Reshaping a minibinder against a bacterial antibiotic biosynthesis monooxygenase

The starting design is a 94-residue minibinder that lays its fourth helix against a bacterial antibiotic biosynthesis monooxygenase, supported by its first helix and a loop.

Target: MLVLVVSLKVKSEMRAKFLEAAEDDSTCSVRDEPGCLRFDVVQDQADPNHFFFYEVYRDEAALEAHRKTPHYPRWRQAAEVCLAEPSQVTRSVSVFPRAYR

Starting design: MRSPASRLLLRWFGRDPDGEFARMAEAVVERLDRAESEEEIDRLLKAFFKRVYRLAAAARRAGRHGPLYNLDYDEVYMLYAFFRYRYLEDLRRR

Predicted complex (target, then binder):
Amino acid sequence: MLVLVVSLKVKSEMRAKFLEAAEDDSTCSVRDEPGCLRFDVVQDQADPNHFFFYEVYRDEAALEAHRKTPHYPRWRQAAEVCLAEPSQVTRSVSVFPRAYR
Amino acid sequence: MRSPASRLLLRWFGRDPDGEFARMAEAVVERLDRAESEEEIDRLLKAFFKRVYRLAAAARRAGRHGPLYNLDYDEVYMLYAFFRYRYLEDLRRR
Repeated sequence: MLVLVVSLKVKSEMRAKFLEAAEDDSTCSVRDEPGCLRFDVVQDQADPNHFFFYEVYRDEAALEAHRKTPHYPRWRQAAEVCLAEPSQVTRSVSVFPRAYR
Repeated sequence: MRSPASRLLLRWFGRDPDGEFARMAEAVVERLDRAESEEEIDRLLKAFFKRVYRLAAAARRAGRHGPLYNLDYDEVYMLYAFFRYRYLEDLRRR
């Protein structure tokens, strides 16, 4: 499976707006994309303005489908405004668990 | 004095251990900080990020590993859009 590990640093004053957009992206992706197996949003306990996305897709085609959804442009616009710096994306392959539920 | 957007761009591309992206970034920020129109900023950023995409793709084909070499087209577009927004923001404040 294809995994994106994304580090996101937000502007303090935009954190609430960021979380609204992150919830939209996470919820819509899991609900509406058969190829999106997981989309976790977690917050760094040492820095309340630092978040991670953990996104799991069946394959490259599923990631491409994610980028063509109606909710992806909404995320893109929000990130542009809310992030203090560009997100850092680490593209990965899953090793364990061997099957996602 | 470097604009806020230029400081971000230099920091972001300074992560390249071989320095190729960092050198390109240093060259383009000189011109971006002097740009006086949205059209000029957009032209400079489009040209810069087109070259970033080509260099990242070439590094991947060569089997090189690094934080900037696994950028696909959409990630490069996201970087372009982010910096375009920030440079236009800086321009409007002048």

The binder's Asp72, in the loop, and Asp74 and Glu75, on helix 4, form salt bridges with a basic patch made of target Arg67, Arg76 and Arg91. Farther along helix 4, Phe82 covers the target loop from Leu83 to Pro86. Every structure and outcome here reflects how a prediction model sees the interface, not a laboratory measurement. Each round alters the template, the best binder so far.

Round 1 makes Trp12→Phe on helix 1 and Tyr85→Asn on helix 4. Computed binding holds about level, and the template stays. The smaller ring still reaches target Pro86 and Gln88, while Asn85 trades contact with target Val81 for a hydrogen bond to target Glu80.

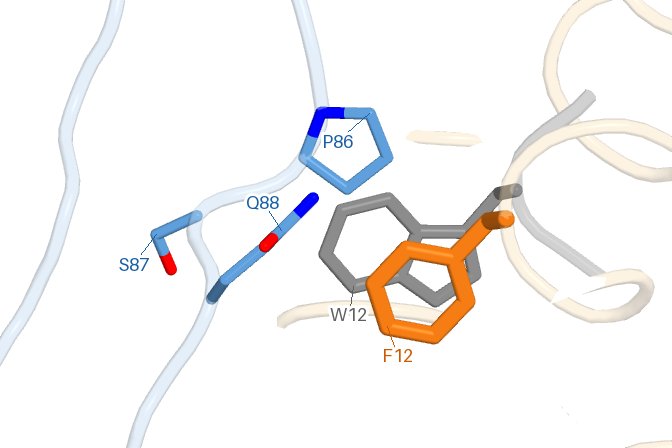
Trp12→Phe beside target Pro86, Ser87 and Gln88, with the old side chain gray, the new one orange and target residues blue. Only one of the repeated predictions is pictured each time, with dashes for its possible hydrogen bonds; the discussion ignores those that don't recur across predictions.

Round 2 combines Trp12→Tyr with Tyr77→Asp and outperforms the template in silico, so both are carried forward. Tyr12 keeps target Pro86, and binder Arg15 takes over target Gln88. On helix 4, Asp77 forms a salt bridge with target Arg76, where tyrosine only rested. Matching that charge plausibly helps, though neither substitution is tested alone.

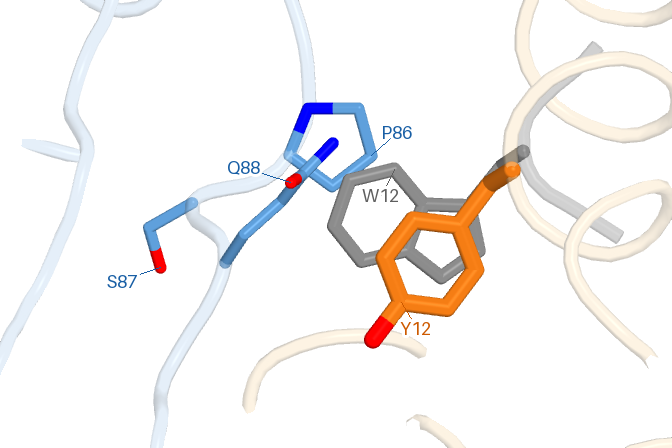
Trp12→Tyr beside target Pro86, Ser87 and Gln88.

Round 3 introduces Asp74→Leu and Glu75→Leu, and computed binding goes down sharply. The leucines still touch the target, but the salt bridges from these positions to its Arg67 and Arg76 vanish, as does a hydrogen bond to its Tyr72. Hydrophobic contact seems a poor replacement for charge here.

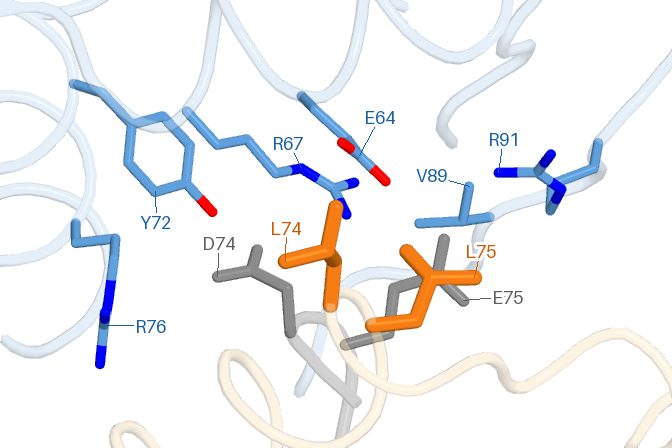
Asp74→Leu and Glu75→Leu among target Arg67, Tyr72, Arg76, Val89 and Arg91.

In round 4, a design with Met78→Phe, Leu79→Pro and Phe83→Ala is predicted to bind far more weakly. Phe78 reaches well beyond target Arg76, the methionine's partner, but binder positions 79 and 83 both let go of target Pro86. Proline may also distort helix 4, masking any benefit from the new ring.

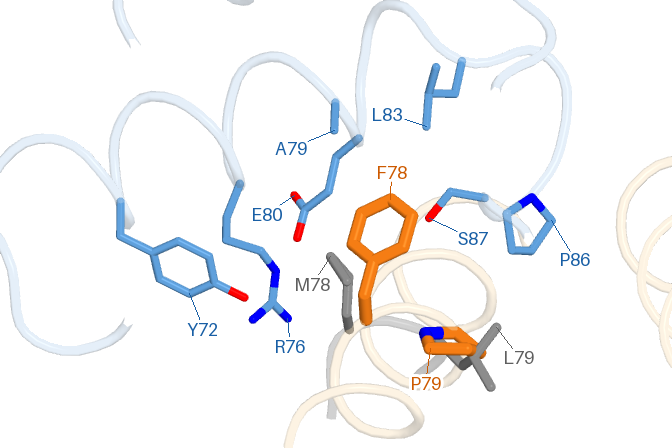
Met78→Phe and Leu79→Pro near target Arg76, Glu80, Leu83 and Pro86.

Round 5, with Tyr12→Leu, Asn70→Asp and Arg86→Asp, greatly underperforms in silico. In the template, Tyr12 meets target Pro86, Asn70 grazes target Arg91, and Arg86 hydrogen-bonds to the backbone of target Ala84. The variant cannot be placed reliably on the target, so contacts cannot identify the cause.

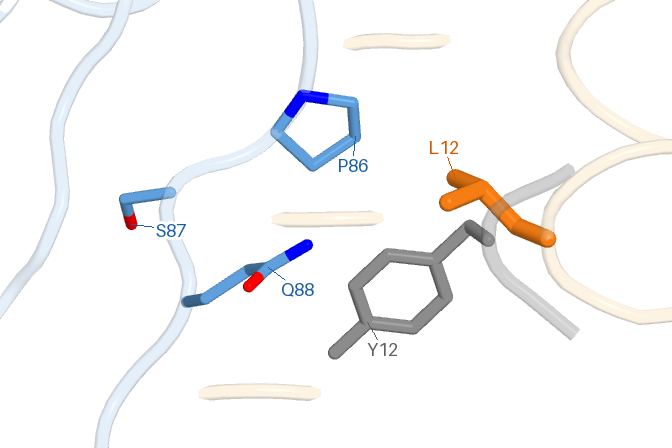
Tyr12→Leu with target Pro86, Ser87 and Gln88.

Round 6 brings Leu8→Glu, Tyr12→Phe and Leu79→Met, and computed binding drops steeply. Phe12 retains target Pro86, but Met79 only brushes it. On helix 1, Glu8 loses the leucine's contact with target Glu85, perhaps because the acids repel each other.

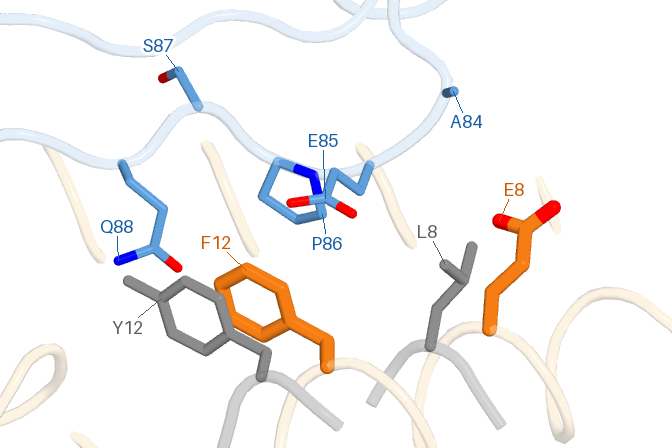
Tyr12→Phe and Leu8→Glu along target Ala84 to Gln88.

Round 7 pairs Asp72→Met with Phe82→Leu. The design is predicted to bind much more weakly, and its position on the target is uncertain. Methionine cannot reproduce the aspartate's salt bridges to target Arg67 and Arg91, and leucine offers the target loop less surface; either could matter.

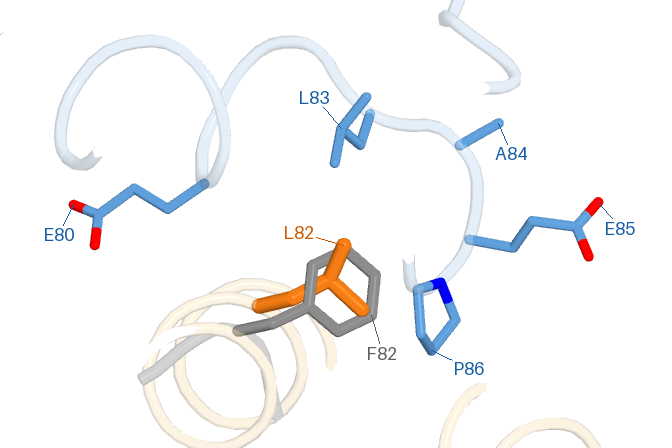
Phe82→Leu with target Glu80 and Leu83 to Pro86.

Round 8 tries Asp74→Asn with Phe82→Leu and underperforms by a wide margin in silico. Asn74 preserves the hydrogen bond to target Tyr72 but lacks the charge to pair with target Arg67 and Arg76. Leu82 meanwhile loses target Glu85, so the decline cannot be assigned to charge alone.

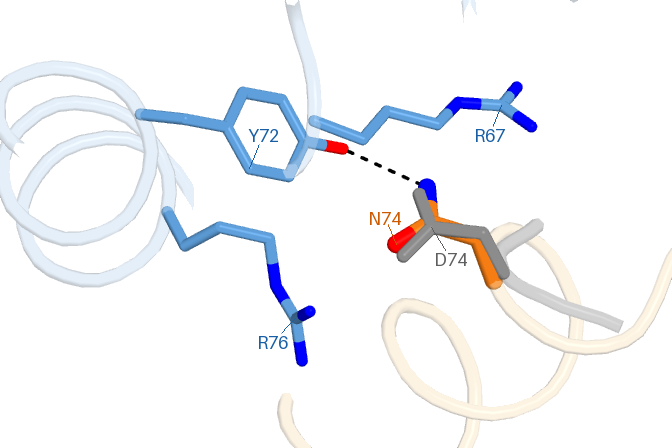
Asp74→Asn among target Arg67, Tyr72 and Arg76.

With Arg11→Tyr, Asp77→Met and Phe82→His in round 9, computed binding goes far down. No dependable arrangement of the complex emerges. The substitutions remove the charges that paired with target Glu85 and Arg76 and make the ring at binder position 82 more polar, all possible contributors.

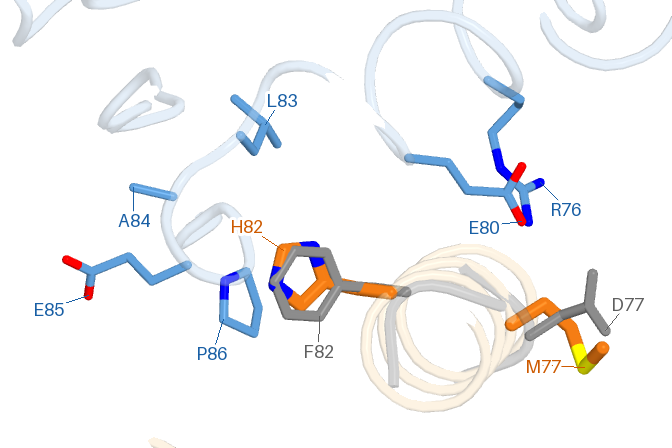
Phe82→His and Asp77→Met with target Arg76, Glu80 and Leu83 to Pro86.

Round 10 makes Arg15→Lys, Glu75→Gln and Asp77→Pro, giving a design predicted to bind far more weakly. Lys15 scarcely reaches target Gln88, and the salt bridges from binder positions 75 and 77 disappear. The binder's unchanged Asp72 and Asp74 also lose arginine pairings, suggesting that the whole acidic cluster is disturbed, possibly by proline within the helix.

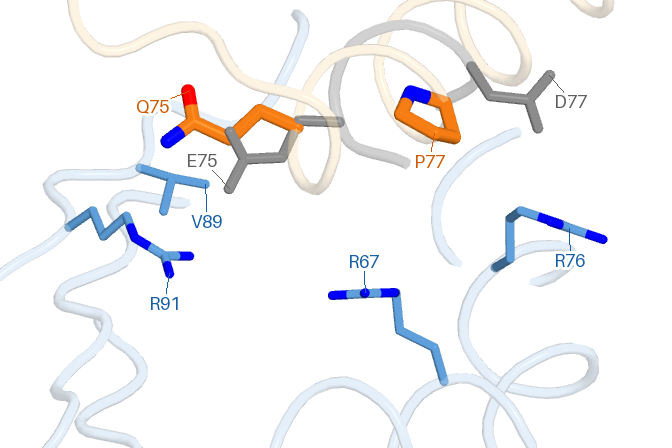
Glu75→Gln and Asp77→Pro near target Arg67, Arg76, Val89 and Arg91.

Round 11 combines Arg15→Glu, Asp74→Glu and Phe83→Arg and heavily underperforms in silico. Without a trustworthy model of the complex, explanations are tentative. The longer glutamate may fit poorly between target Arg67 and Arg76, and Arg83 brings charge where a ring met target Pro86.

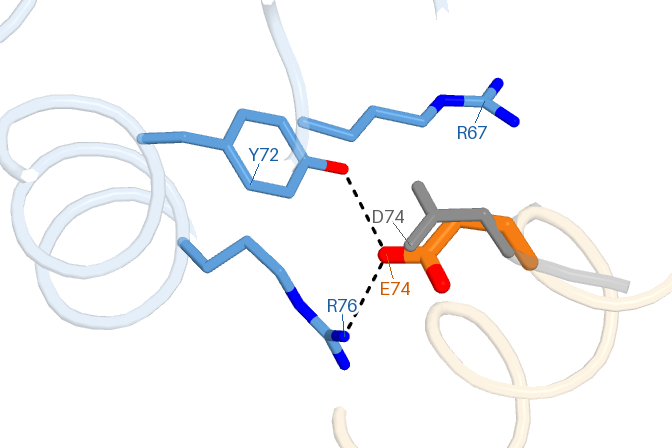
Asp74→Glu with target Arg67, Tyr72 and Arg76.

Round 12 introduces Arg11→Thr and Tyr85→Ala, leaving computed binding essentially unchanged and the template in place. Thr11 gives up the salt bridge from helix 1 to target Glu85, and Ala85 keeps target Glu80 but loses target Val81. Neither lost contact appears essential.

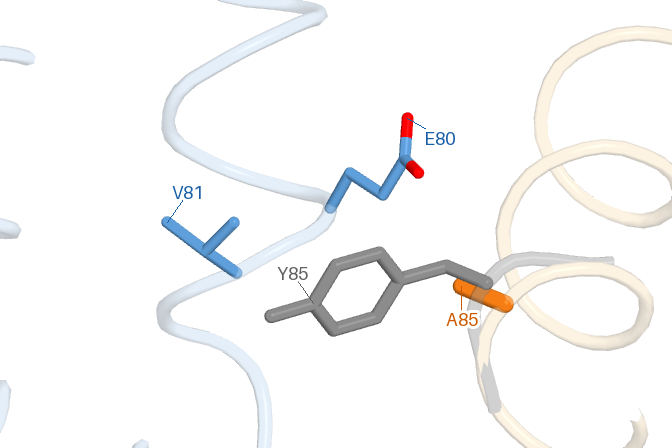
Tyr85→Ala beside target Glu80 and Val81.

In round 13, Phe83→Leu with Tyr85→Ser roughly matches the template in silico and is not adopted. Leu83 falls short of target Pro86, while Ser85 hydrogen-bonds to target Glu80. This end of helix 4 seems to tolerate smaller side chains.

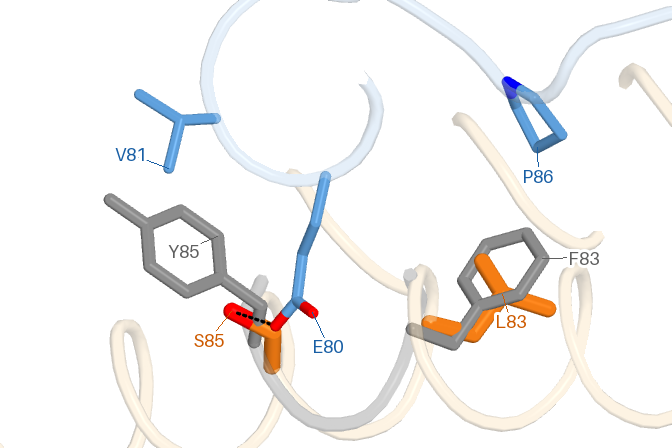
Tyr85→Ser and Phe83→Leu near target Glu80, Val81 and Pro86.

Round 14 brings Arg15→Lys, Asp77→Ser and Phe83→Trp, and computed binding goes down. Trp83 maintains contact with target Pro86, but binder Leu79 loses it, and Lys15 only skims target Gln88. Ser77 hydrogen-bonds to target Arg76, which may only partly replace the salt bridge.

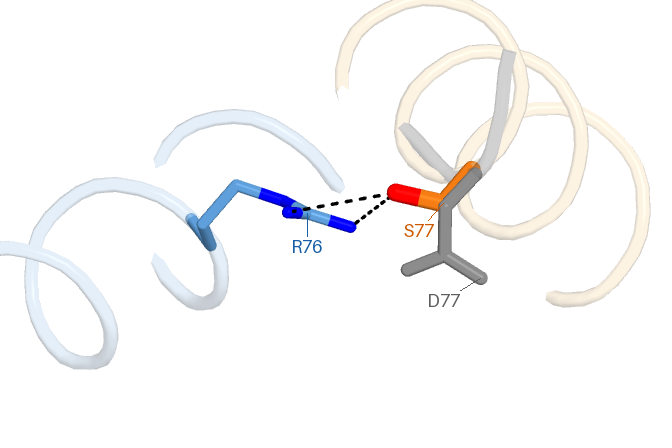
Asp77→Ser beside target Arg76.

Round 15 makes Val29→Ala, Phe82→Trp and Arg86→Asn. The design is predicted to bind more tightly and becomes the template. Trp82 keeps the phenylalanine's contacts, adds target Glu80 and Ala84, and hydrogen-bonds to the backbone of target Leu83. Asn86 gives up the hydrogen bond to target Ala84 but removes a positive charge near target Lys11. Broader coverage and reduced repulsion could both contribute; Ala29, on helix 2, makes no lasting target contact.

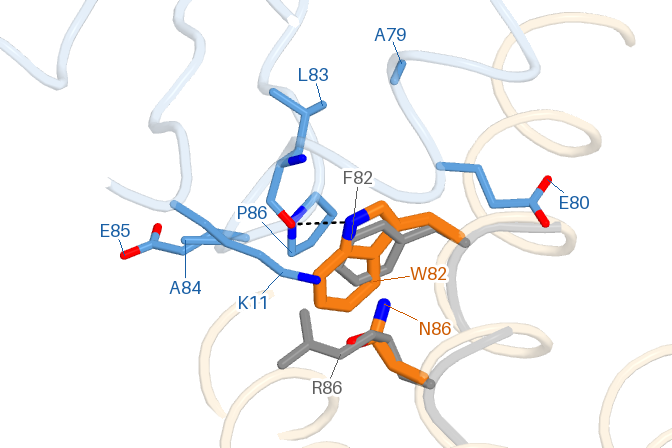
Phe82→Trp and Arg86→Asn near target Lys11, Glu80 and Leu83 to Pro86.

Round 16, with Arg11→Glu and Phe83→Val, greatly underperforms this template in silico. Glu11 faces target Glu85 with a like charge, Val83 loses target Pro86, and binder Trp82 no longer nestles against target Leu83. Since threonine at 11 and leucine at 83 are tolerated in earlier rounds, repulsion is a plausible cause.

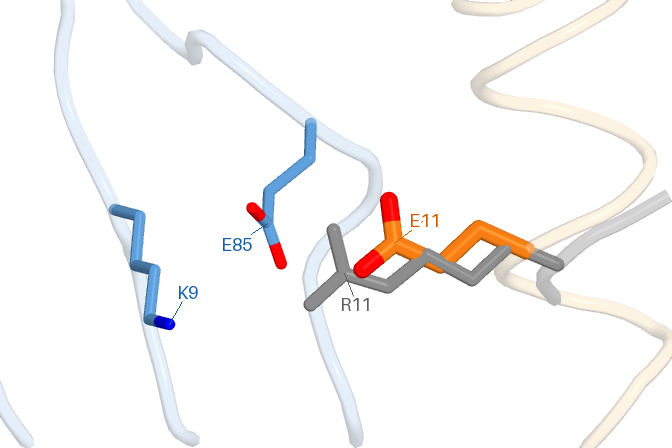
Arg11→Glu near target Lys9 and Glu85.

Round 17 tries Asp77→Tyr, Met78→Asp and Leu79→Ile, and the design is predicted to bind more weakly. Ile79 stays marginal to the interface, and Tyr77 merely leans on target Arg76. Asp78 engages target Arg76 and Tyr72, but binder Asp74 loses its bonds to both. The relocated acid apparently competes for existing partners.

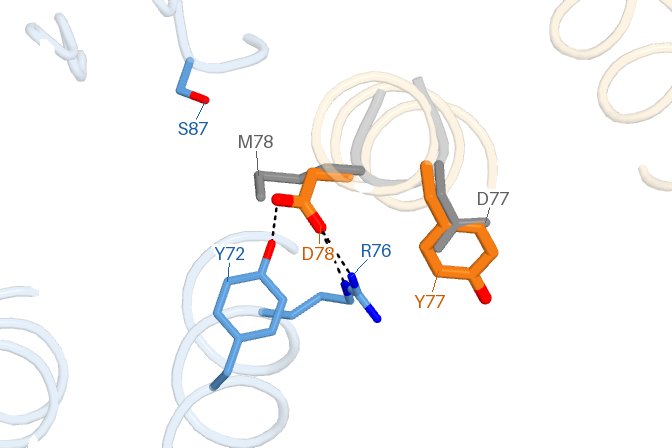
Met78→Asp and Asp77→Tyr near target Tyr72, Arg76 and Ser87.

The best design overall comes from round 15 and carries Trp12→Tyr, Val29→Ala, Tyr77→Asp, Phe82→Trp and Arg86→Asn. It is predicted to bind far more tightly than the start, with a confidently modelled interface.

Final design: MRSPASRLLLRYFGRDPDGEFARMAEAVAERLDRAESEEEIDRLLKAFFKRVYRLAAAARRAGRHGPLYNLDYDEVDMLYAWFRYNYLEDLRRR

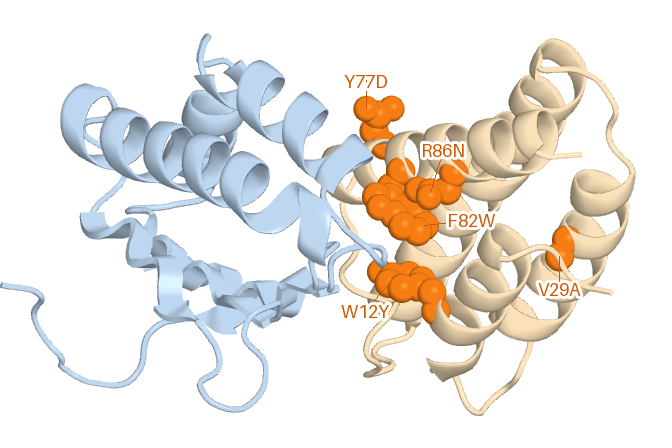
The final complex, with the target pale blue, the binder pale orange and side chains that differ from the start as orange spheres.

Against this target, the predictions favor an acidic cluster at binder positions 72, 74, 75 and 77, facing target Arg67, Arg76 and Arg91, with Asp74 also bonding to target Tyr72. They also favor a large aromatic side chain at binder position 82, best seen as tryptophan alongside a neutral residue at 86, spread over the target's Leu83 to Pro86 loop. Binder Tyr12 and Met78 add contacts with target Pro86 and Arg76, respectively, while binder position 85 accepts small or polar residues.

The predictions disfavor neutralizing or shifting the acidic cluster, shrinking binder residue 82, putting proline in helix 4, and placing acids at binder positions 8 or 11, near target Glu85. Because every round changes several residues together, each preference remains an inference.